User: The target is 3-hydroxyacyl-[acyl-carrier-protein] dehydratase from Paenibacillaceae.

Target sequence: MEIPVTSVLPHRYPFLLIDRVTEVEPGVWARGYKNVSINEWFFQGHFPDEPIMPGVFIAEAMGQLGAFAIHKPDQAPSVGMIASMKEIKFNKPVGPGDRLDLFYEVMSHKGPFVKGNAQASVNGETVAKVAEMIVFLKGAEGK

Starting nanobody, numbered sequentially: QVQLQESGGGLVQPGGSLRLSCAASGTNLGYYASGWYRQAPGKERELVASINSNGRTRYAESVEGRFTISRDNVKNTLYLQMNSLKPEDTAMYYCRDIPRDSWGQGTQVTVSS

Here is the predicted structure of the unmutated complex.
């Protein structure tokens, strides 16, 4: 039912961007979310007069969710590094009070490389999407 | 906004067949995972079949070999072919756009003598 986020992700404050993982089809896709608080550290600088969640952090959140689509239950947390992204679009700004719903689908998994697609939405409307994200799984070589 | 419209349900005898359709707008079914779910009276909603962006399909054990999910990317429509229907398949069937957790209103399937 509920998967502790820190049981899979090595990320911690201030760079853990997933509050909960809500649904997983192992090896296929995952859904989860982040609540975007007025107290987020990045609003101090982005921007002092207009809090807007940086698009690159939305992309990072989608990538972090990807770990749950590919994680096997008996494995220790590993470091996933985004190697490339194609066709990135940021459709709407995200700000304080938004619940950022996240989705990641695995398209292929070859050795330490995972190719997937991802999107983020607020209130059912797409706010960001990545047509292709390649993630390198450190320590998964030869598996 | 994603909008999903199911059709094709009805009353059928055991052993019969039905084909469900789900017309979609506001999403592209060919780019993202989608699926059919069902809910029988007094039970939780359960996955029946899903299809991902690459066309890979998954089925609940109870329907494997009898049901086939497919989609028509030109018509942006998801299908569920249901063969060899059993009384246990009686349920409200729902189409889902998985990334946005969007659902149709459902179509009733009733299998009884």
């Amino acid at each position: 039912m509920e998967i502790p986020v820190t049981s899979v992700l090595p990320h911690r404050y201030p760079f853990l961007l997933i509050d909960r993982v809500t649904e997983v089809e192992p090896g296929v896709w995952a859904r989860g979310y982040k609540n975007v608080s007025i107290n987020e550290w990045f609003f101090q600088g982005h921007f002092p007069d207009e809090p807007i969640m940086p698009g690159v952090f939305i992309a990072e959140a989608m990538g972090q969710l990807g770990a749950f689509a590919i994680h096997k239950p008996d494995q220790a947390p590993s470091v996933g590094m985004i190697a490339s992204m194609k066709e990135i679009k940021f459709n709407k700004p995200v700000g304080p009070g938004d619940r950022l719903d996240l989705f990641y689908e695995v398209m292929s998994h070859k050795g330490p490389f995972v190719k997937g697609n991802a999107q983020a939405s607020v209130n059912g409307e797409t706010v960001a999407k990545v047509a292709e994200m390649i993630v390198f799984l450190k320590g998964a070589e030869g598996k | 906004q994603v909008q999903l419209q199911e059709s094709g349900g009805g009353l059928v005898q055991p052993g019969g067949s039905l084909r469900l359709s789900c017309a979609a707008s506001g999403t592209n079914l060919g780019y993202y995972a989608s699926g059919w779910y069902r809910q029988a009276p007094g039970k939780e909603r359960e996955l029946v079949a899903s299809i991902n962006s690459n066309g890979r399909t998954r089925y609940a054990e109870s329907v494997e070999g009898r049901f086939t999910i497919s989609r028509d990317n030109v018509k942006n429509t998801l299908y569920l072919q249901m063969n060899s229907l059993k009384p246990e398949d009686t349920a409200m069937y729902y189409c889902r756009d998985i990334p946005r957790d969007s659902w149709g209103q459902g179509t009733q399937v009733t299998v009884s003598s």

Every structure and binding effect discussed here is a computational prediction, not a measurement.

What does the binder mutation D101N do?

Model: Predicted binding is essentially unchanged, so the starting design remains the current lead. Asparagine rests against target R31 just as aspartate does, which suggests that the negative charge adds little here.

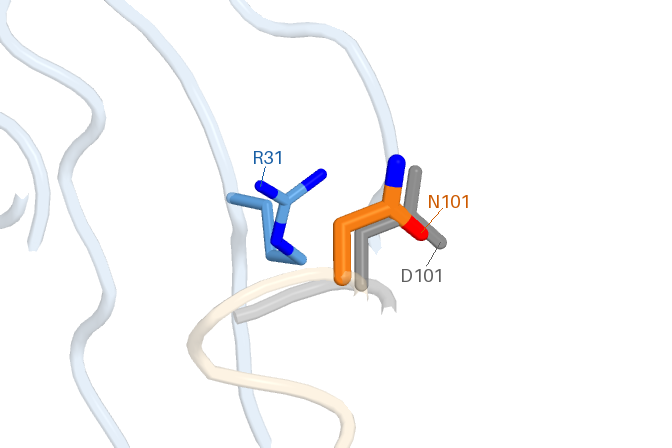
D101N beside target R31, with the old side chain gray, the new one orange and target residues blue. Here and below, any dashes link polar atoms that lie close in one sampled model; the description keeps to bonds found in a majority of the models.

User: What about S53L/D101H?

Model: This pair is predicted to weaken binding greatly. Binder S53, in CDR2, hydrogen-bonds to target E105 through both backbone and side chain, and leucine has no hydroxyl to offer. Histidine removes the acid beside target R31. The variant cannot be placed reliably, so each mutation's share is unknown.

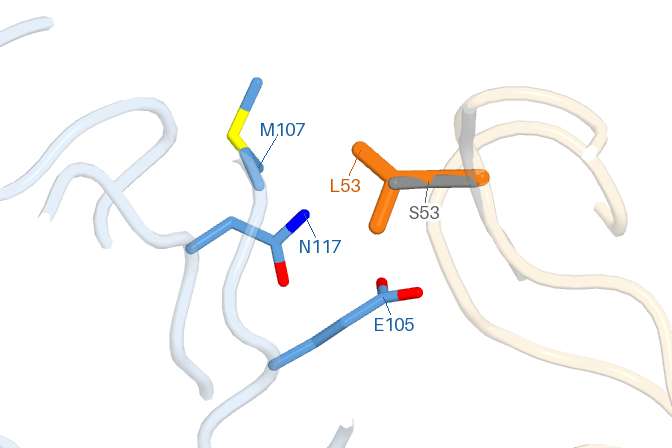
S53L laid onto the earlier design's pose, near target E105, M107 and N117.

User: How does S53Q/P99F fare?

Model: It brings a large predicted loss. Glutamine is polar but longer than serine, and phenylalanine replaces a CDR3 proline that touches target F103 and forms a backbone hydrogen bond with target R31. Either might crowd the interface, though the new contacts are too uncertain to tell.

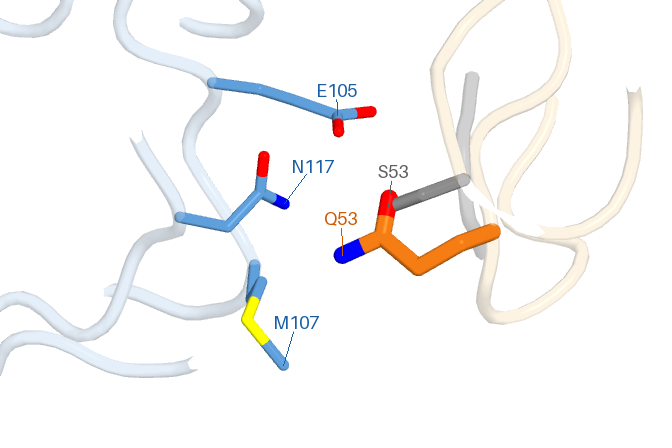
S53Q with target E105, M107 and N117.

User: And P99W alone?

Model: The predicted effect is strongly negative, and no dependable binding arrangement emerges. Proline is compact and restricts the backbone, so it may hold CDR3 against target R31 and F103 in a way that bulky tryptophan cannot.

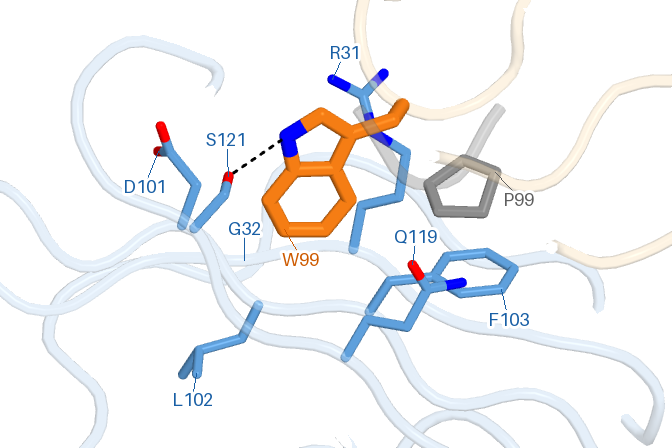
P99W amid target residues including R31, F103, Q119 and S121.

User: What happens with N54K/D101Y?

Model: Predicted binding falls sharply. Lysine replaces the amide through which binder N54 hydrogen-bonds to the backbone of target M107, while tyrosine adds a large ring at the position facing target R31. The variant's placement is unclear, and neither mutation can be singled out.

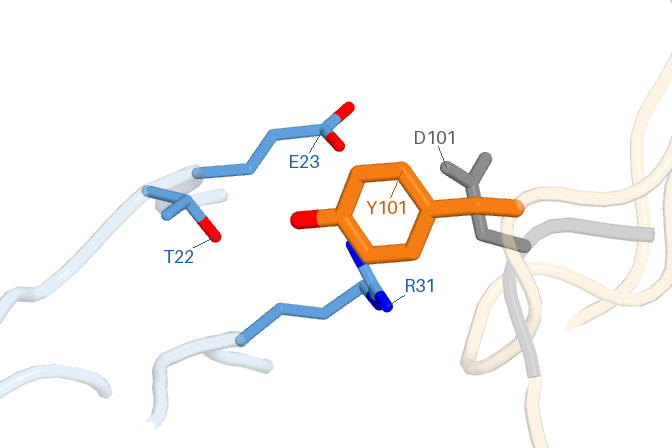
D101Y laid onto the earlier design's pose, near target T22, E23 and R31.

User: Does S53K change anything?

Model: It is predicted to weaken binding severely. Lysine might seem a natural partner for the acidic target E105, yet no trustworthy complex results. Serine's close hydrogen bonds probably depend on its small size, for which an opposite charge is no substitute.

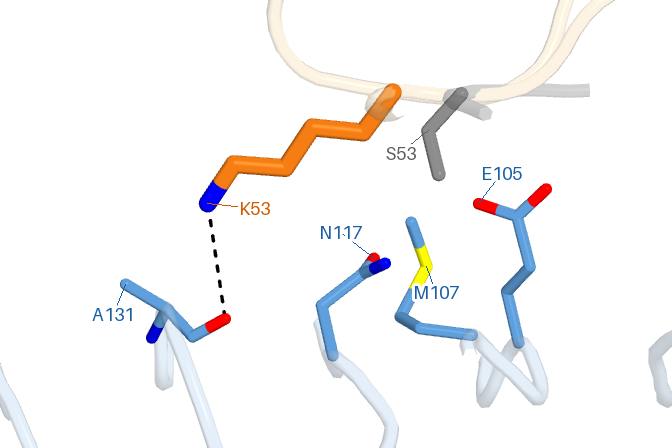
S53K with target E105, M107, N117 and A131.

User: What does R96I/R100S give?

Model: A large predicted loss. In the current lead, binder R96 forms a salt bridge with target E23, and binder R100 hydrogen-bonds to target Q119 and T126. The shorter, neutral replacements probably give up these links, although the variant's geometry is unresolved.

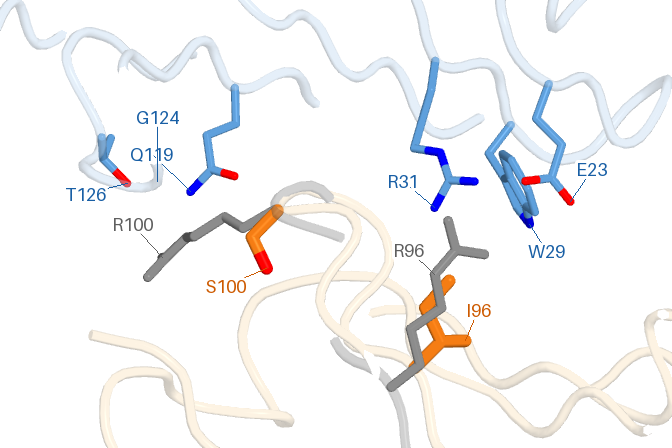
R96I/R100S with target residues including E23, R31, Q119 and T126.

User: And R96L by itself?

Model: Its predicted effect is strongly negative. Leucine removes a positive charge that sits close to target R31, also positive, but it cannot form the salt bridge to target E23. The bridge seems to outweigh the repulsion, though there is no reliable structure to confirm that.

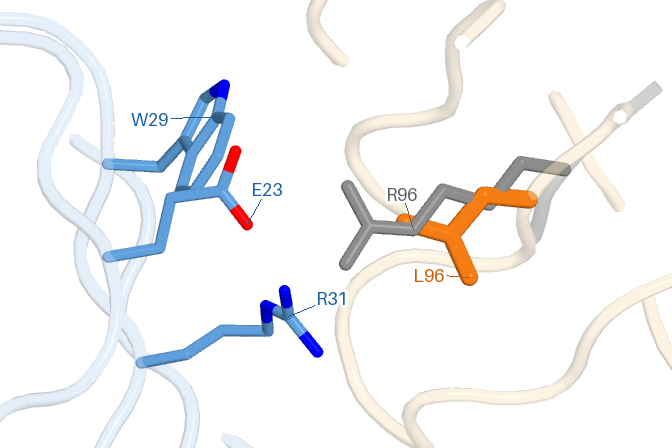
R96L with target E23, W29 and R31.

User: How does the I98Y/R100M trial turn out?

Model: It is predicted to weaken binding, leaving the starting design as the current lead. Binder I98 nestles against target W29 and F103, with its backbone bonded to target R31. Tyrosine may fit that patch less well, and methionine lacks arginine's hydrogen-bond donors for target Q119 and T126. Where either new side chain settles is uncertain.

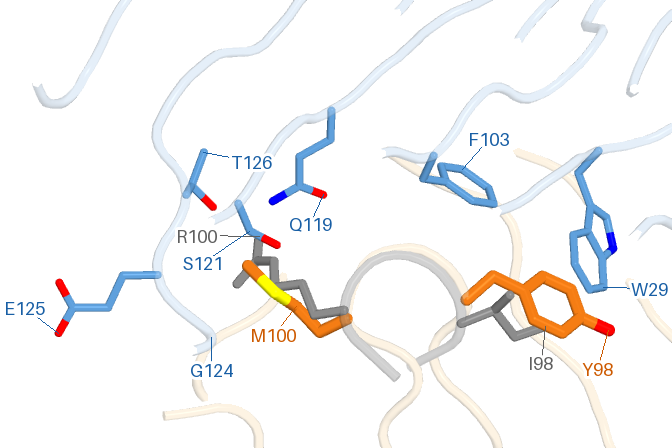
I98Y/R100M with target residues including W29, F103, Q119 and T126.

User: What about Y32F/R58L?

Model: This is a predicted gain, and the variant becomes the current lead. In CDR1, binder Y32 only grazes the target, whereas F32 lies against target F103, N117, A118 and Q119. Backbone hydrogen bonds also appear from binder Y31 to target N117 and from binder A33 to target E105. Binder L58 still touches target E25 but loses the salt bridge. Dropping the tyrosine hydroxyl plausibly lets CDR1 settle closer to the target's strands, but the trial does not separate the two mutations.

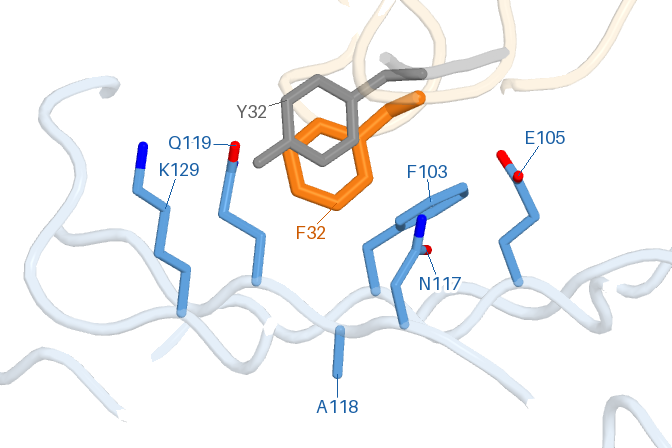
Y32F with target F103, E105, N117, A118, Q119 and K129.

User: What does S53Y/L58K do to that design?

Model: Binding is predicted to weaken greatly. Binder Y53 keeps the backbone bond to target E105 and gains packing and a hydrogen bond at target M107, but serine's side-chain bonds, now to target E105 and N117, disappear. So do the hydrogen bonds from binder Y31 and N54, and binder N52's contact with target E105. Binder K58 restores a salt bridge to target E25 without rescuing the pair. The large ring may win its contacts by displacing its neighbors.

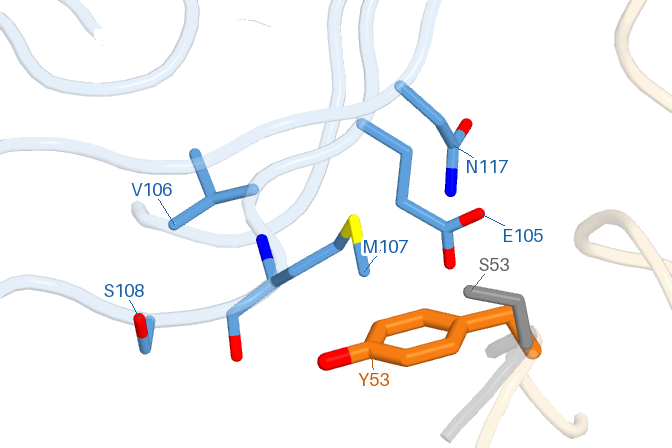
S53Y with target E105, V106, M107, S108 and N117.

User: And R56I/D101E?

Model: The predicted loss is large. Binder R56 hydrogen-bonds to the backbone of target G27, while I56 merely brushes target M107. Binder E101 keeps the salt bridge that D101 makes to target R31 in the current lead, but brings its charge near target E23. The lost bond and the added repulsion could both contribute.

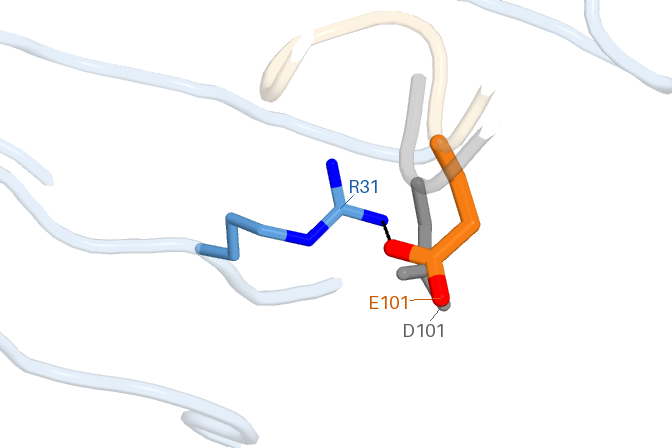
D101E beside target R31.

User: How does A33I fare?

Model: It is predicted to strengthen binding and joins Y32F/R58L in the current lead. Isoleucine retains alanine's backbone bond to target E105 and adds packing against target W29, F103 and E105. Binder F32 and N54 also gain contact with target E105 and M107, respectively, although binder D101 now lies near the like charge of target E23. The branched hydrophobic side chain appears to fill space beside the target's aromatic rings that alanine leaves empty.

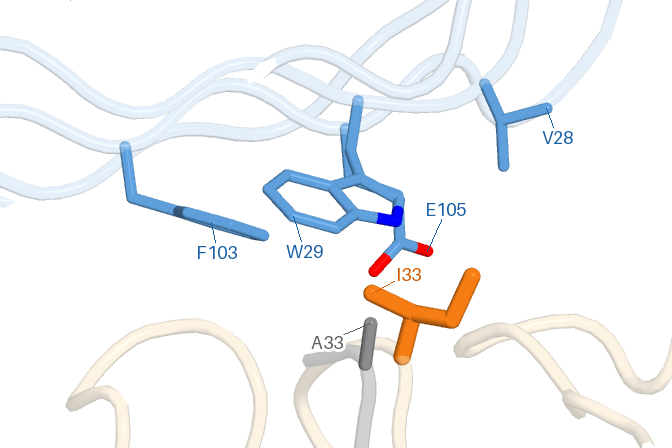
A33I with target V28, W29, F103 and E105.

User: What comes of Y31S/N54I?

Model: The predicted effect is positive, so both mutations are carried forward. Binder S31 keeps the backbone bond to target N117 while giving up tyrosine's contact with target K129. Binder I54 still rests on target M107 but loses the hydrogen bond to its backbone, which binder N52 now supplies. A nonpolar side chain may suit that methionine once a neighbor satisfies the backbone, though neither mutation is tested alone.

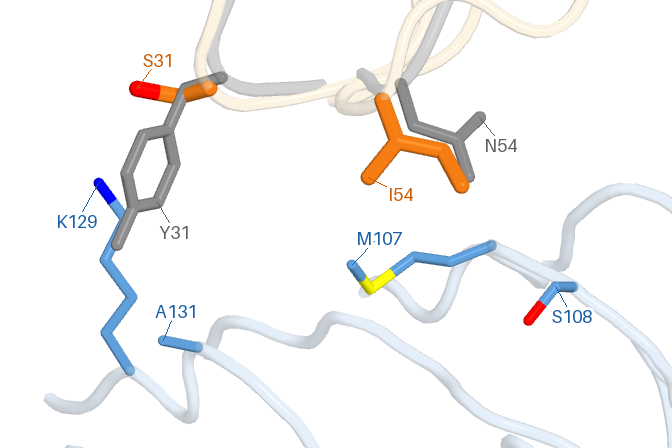
Y31S/N54I with target M107, S108, K129 and A131.

User: What is the result of F32K/P99L?

Model: A steep predicted loss. Binder F32 spans target F103, E105, N117, A118, Q119 and K129, whereas K32 makes no lasting contact, and the backbone bonds of binder S31 and I33 vanish. Binder L99 touches target F103 and Q119 but loses the bond to target R31, and binder R100 lets go of target G124. Both CDR1 and CDR3 seem to loosen, despite minor new contacts elsewhere.

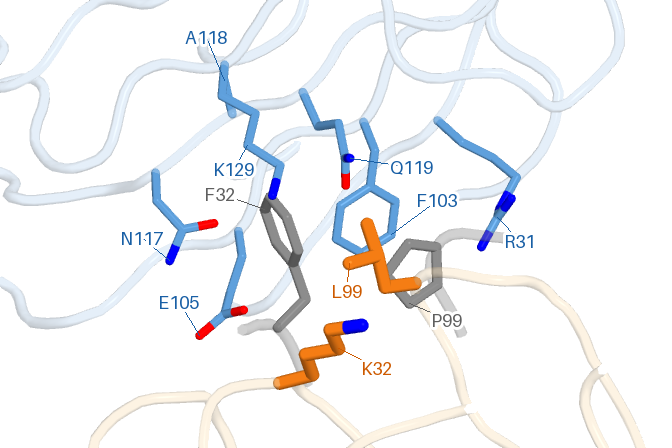
F32K/P99L with target residues including R31, F103, N117 and Q119.

User: How about I54V/P99W?

Model: The pair is predicted to weaken binding. Binder V54 preserves the contact with target M107. Binder W99 lies against target F103 and Q119, but the backbone bond to target R31 goes, as do binder R100's bonds to target G124 and T126. The earlier trial of P99W alone makes tryptophan the likelier cause.

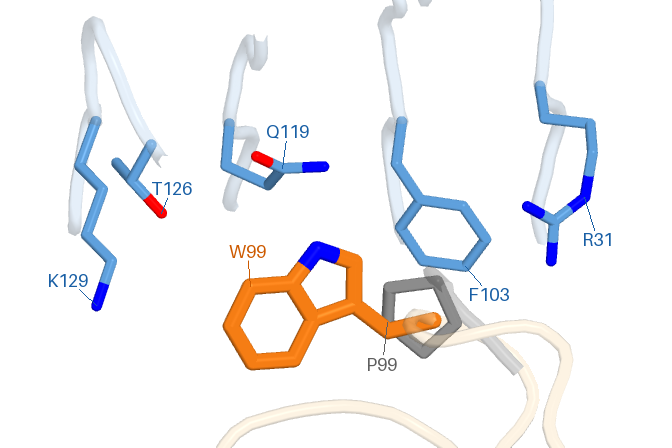
P99W with target R31, F103, Q119, T126 and K129.

User: And S31N/F32L?

Model: The predicted effect is negative, and the current lead stands. Binder N31 maintains the backbone bond to target N117. Binder L32 reaches target F103, E105, N117 and Q119, but no longer A118 or K129. Leucine probably covers this surface less fully than a flat ring, although asparagine may also play a part.

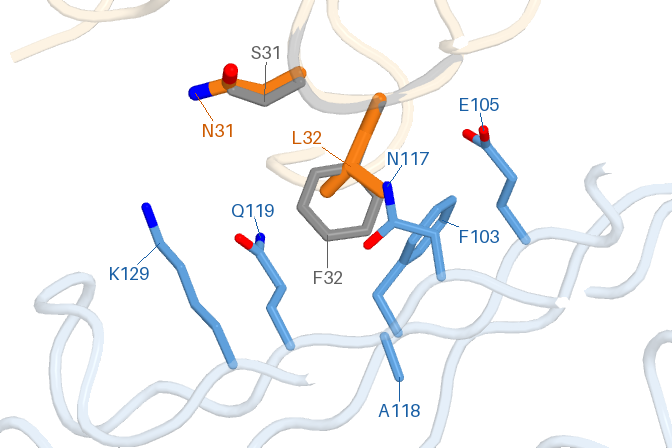
S31N/F32L with target F103, E105, N117, A118, Q119 and K129.

User: Which design is best overall, and what does this target want from a binder?

Model: The best carries Y31S/Y32F/A33I/N54I/R58L, with a large predicted gain over the start and a confidently modelled interface.

Final sequence: QVQLQESGGGLVQPGGSLRLSCAASGTNLGSFISGWYRQAPGKERELVASINSIGRTLYAESVEGRFTISRDNVKNTLYLQMNSLKPEDTAMYYCRDIPRDSWGQGTQVTVSS

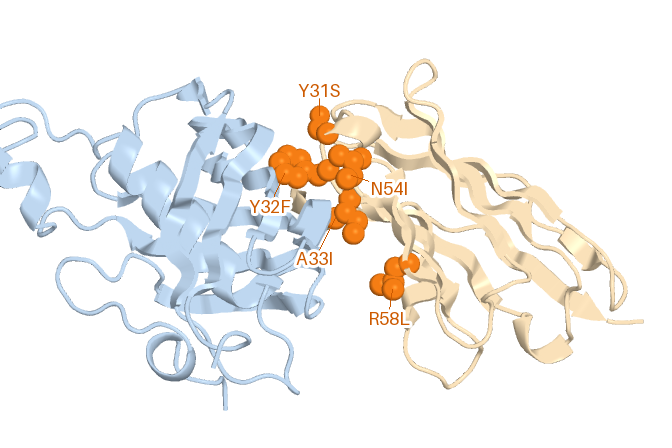
The whole final complex, with the target pale blue, the binder pale orange and side chains that differ from the start as orange spheres.

The predictions favor hydrophobic packing across the target's strands, with backbone hydrogen bonds kept intact. On the binder, that means phenylalanine at 32 and branched nonpolar side chains at 33 and 98, together covering the area around target W29 and F103. Only A33I shows a predicted gain in isolation. Isoleucine at binder position 54 suits target M107, while position 31 bonds through its backbone and can be small.

Around that patch, the predictions favor a small hydroxyl side chain at binder position 53 for target E105, arginine at 96 for target E23, and proline at 99 beside target R31. Binder R100 is also worth keeping for target G124 and T126, though it is only changed in pairs.

They disfavor long or bulky residues at binder position 53, large replacements at 99 and nonpolar ones at 96. Paired trials also caution against losing the ring at 32, removing the arginine at 56 or lengthening the acid at 101.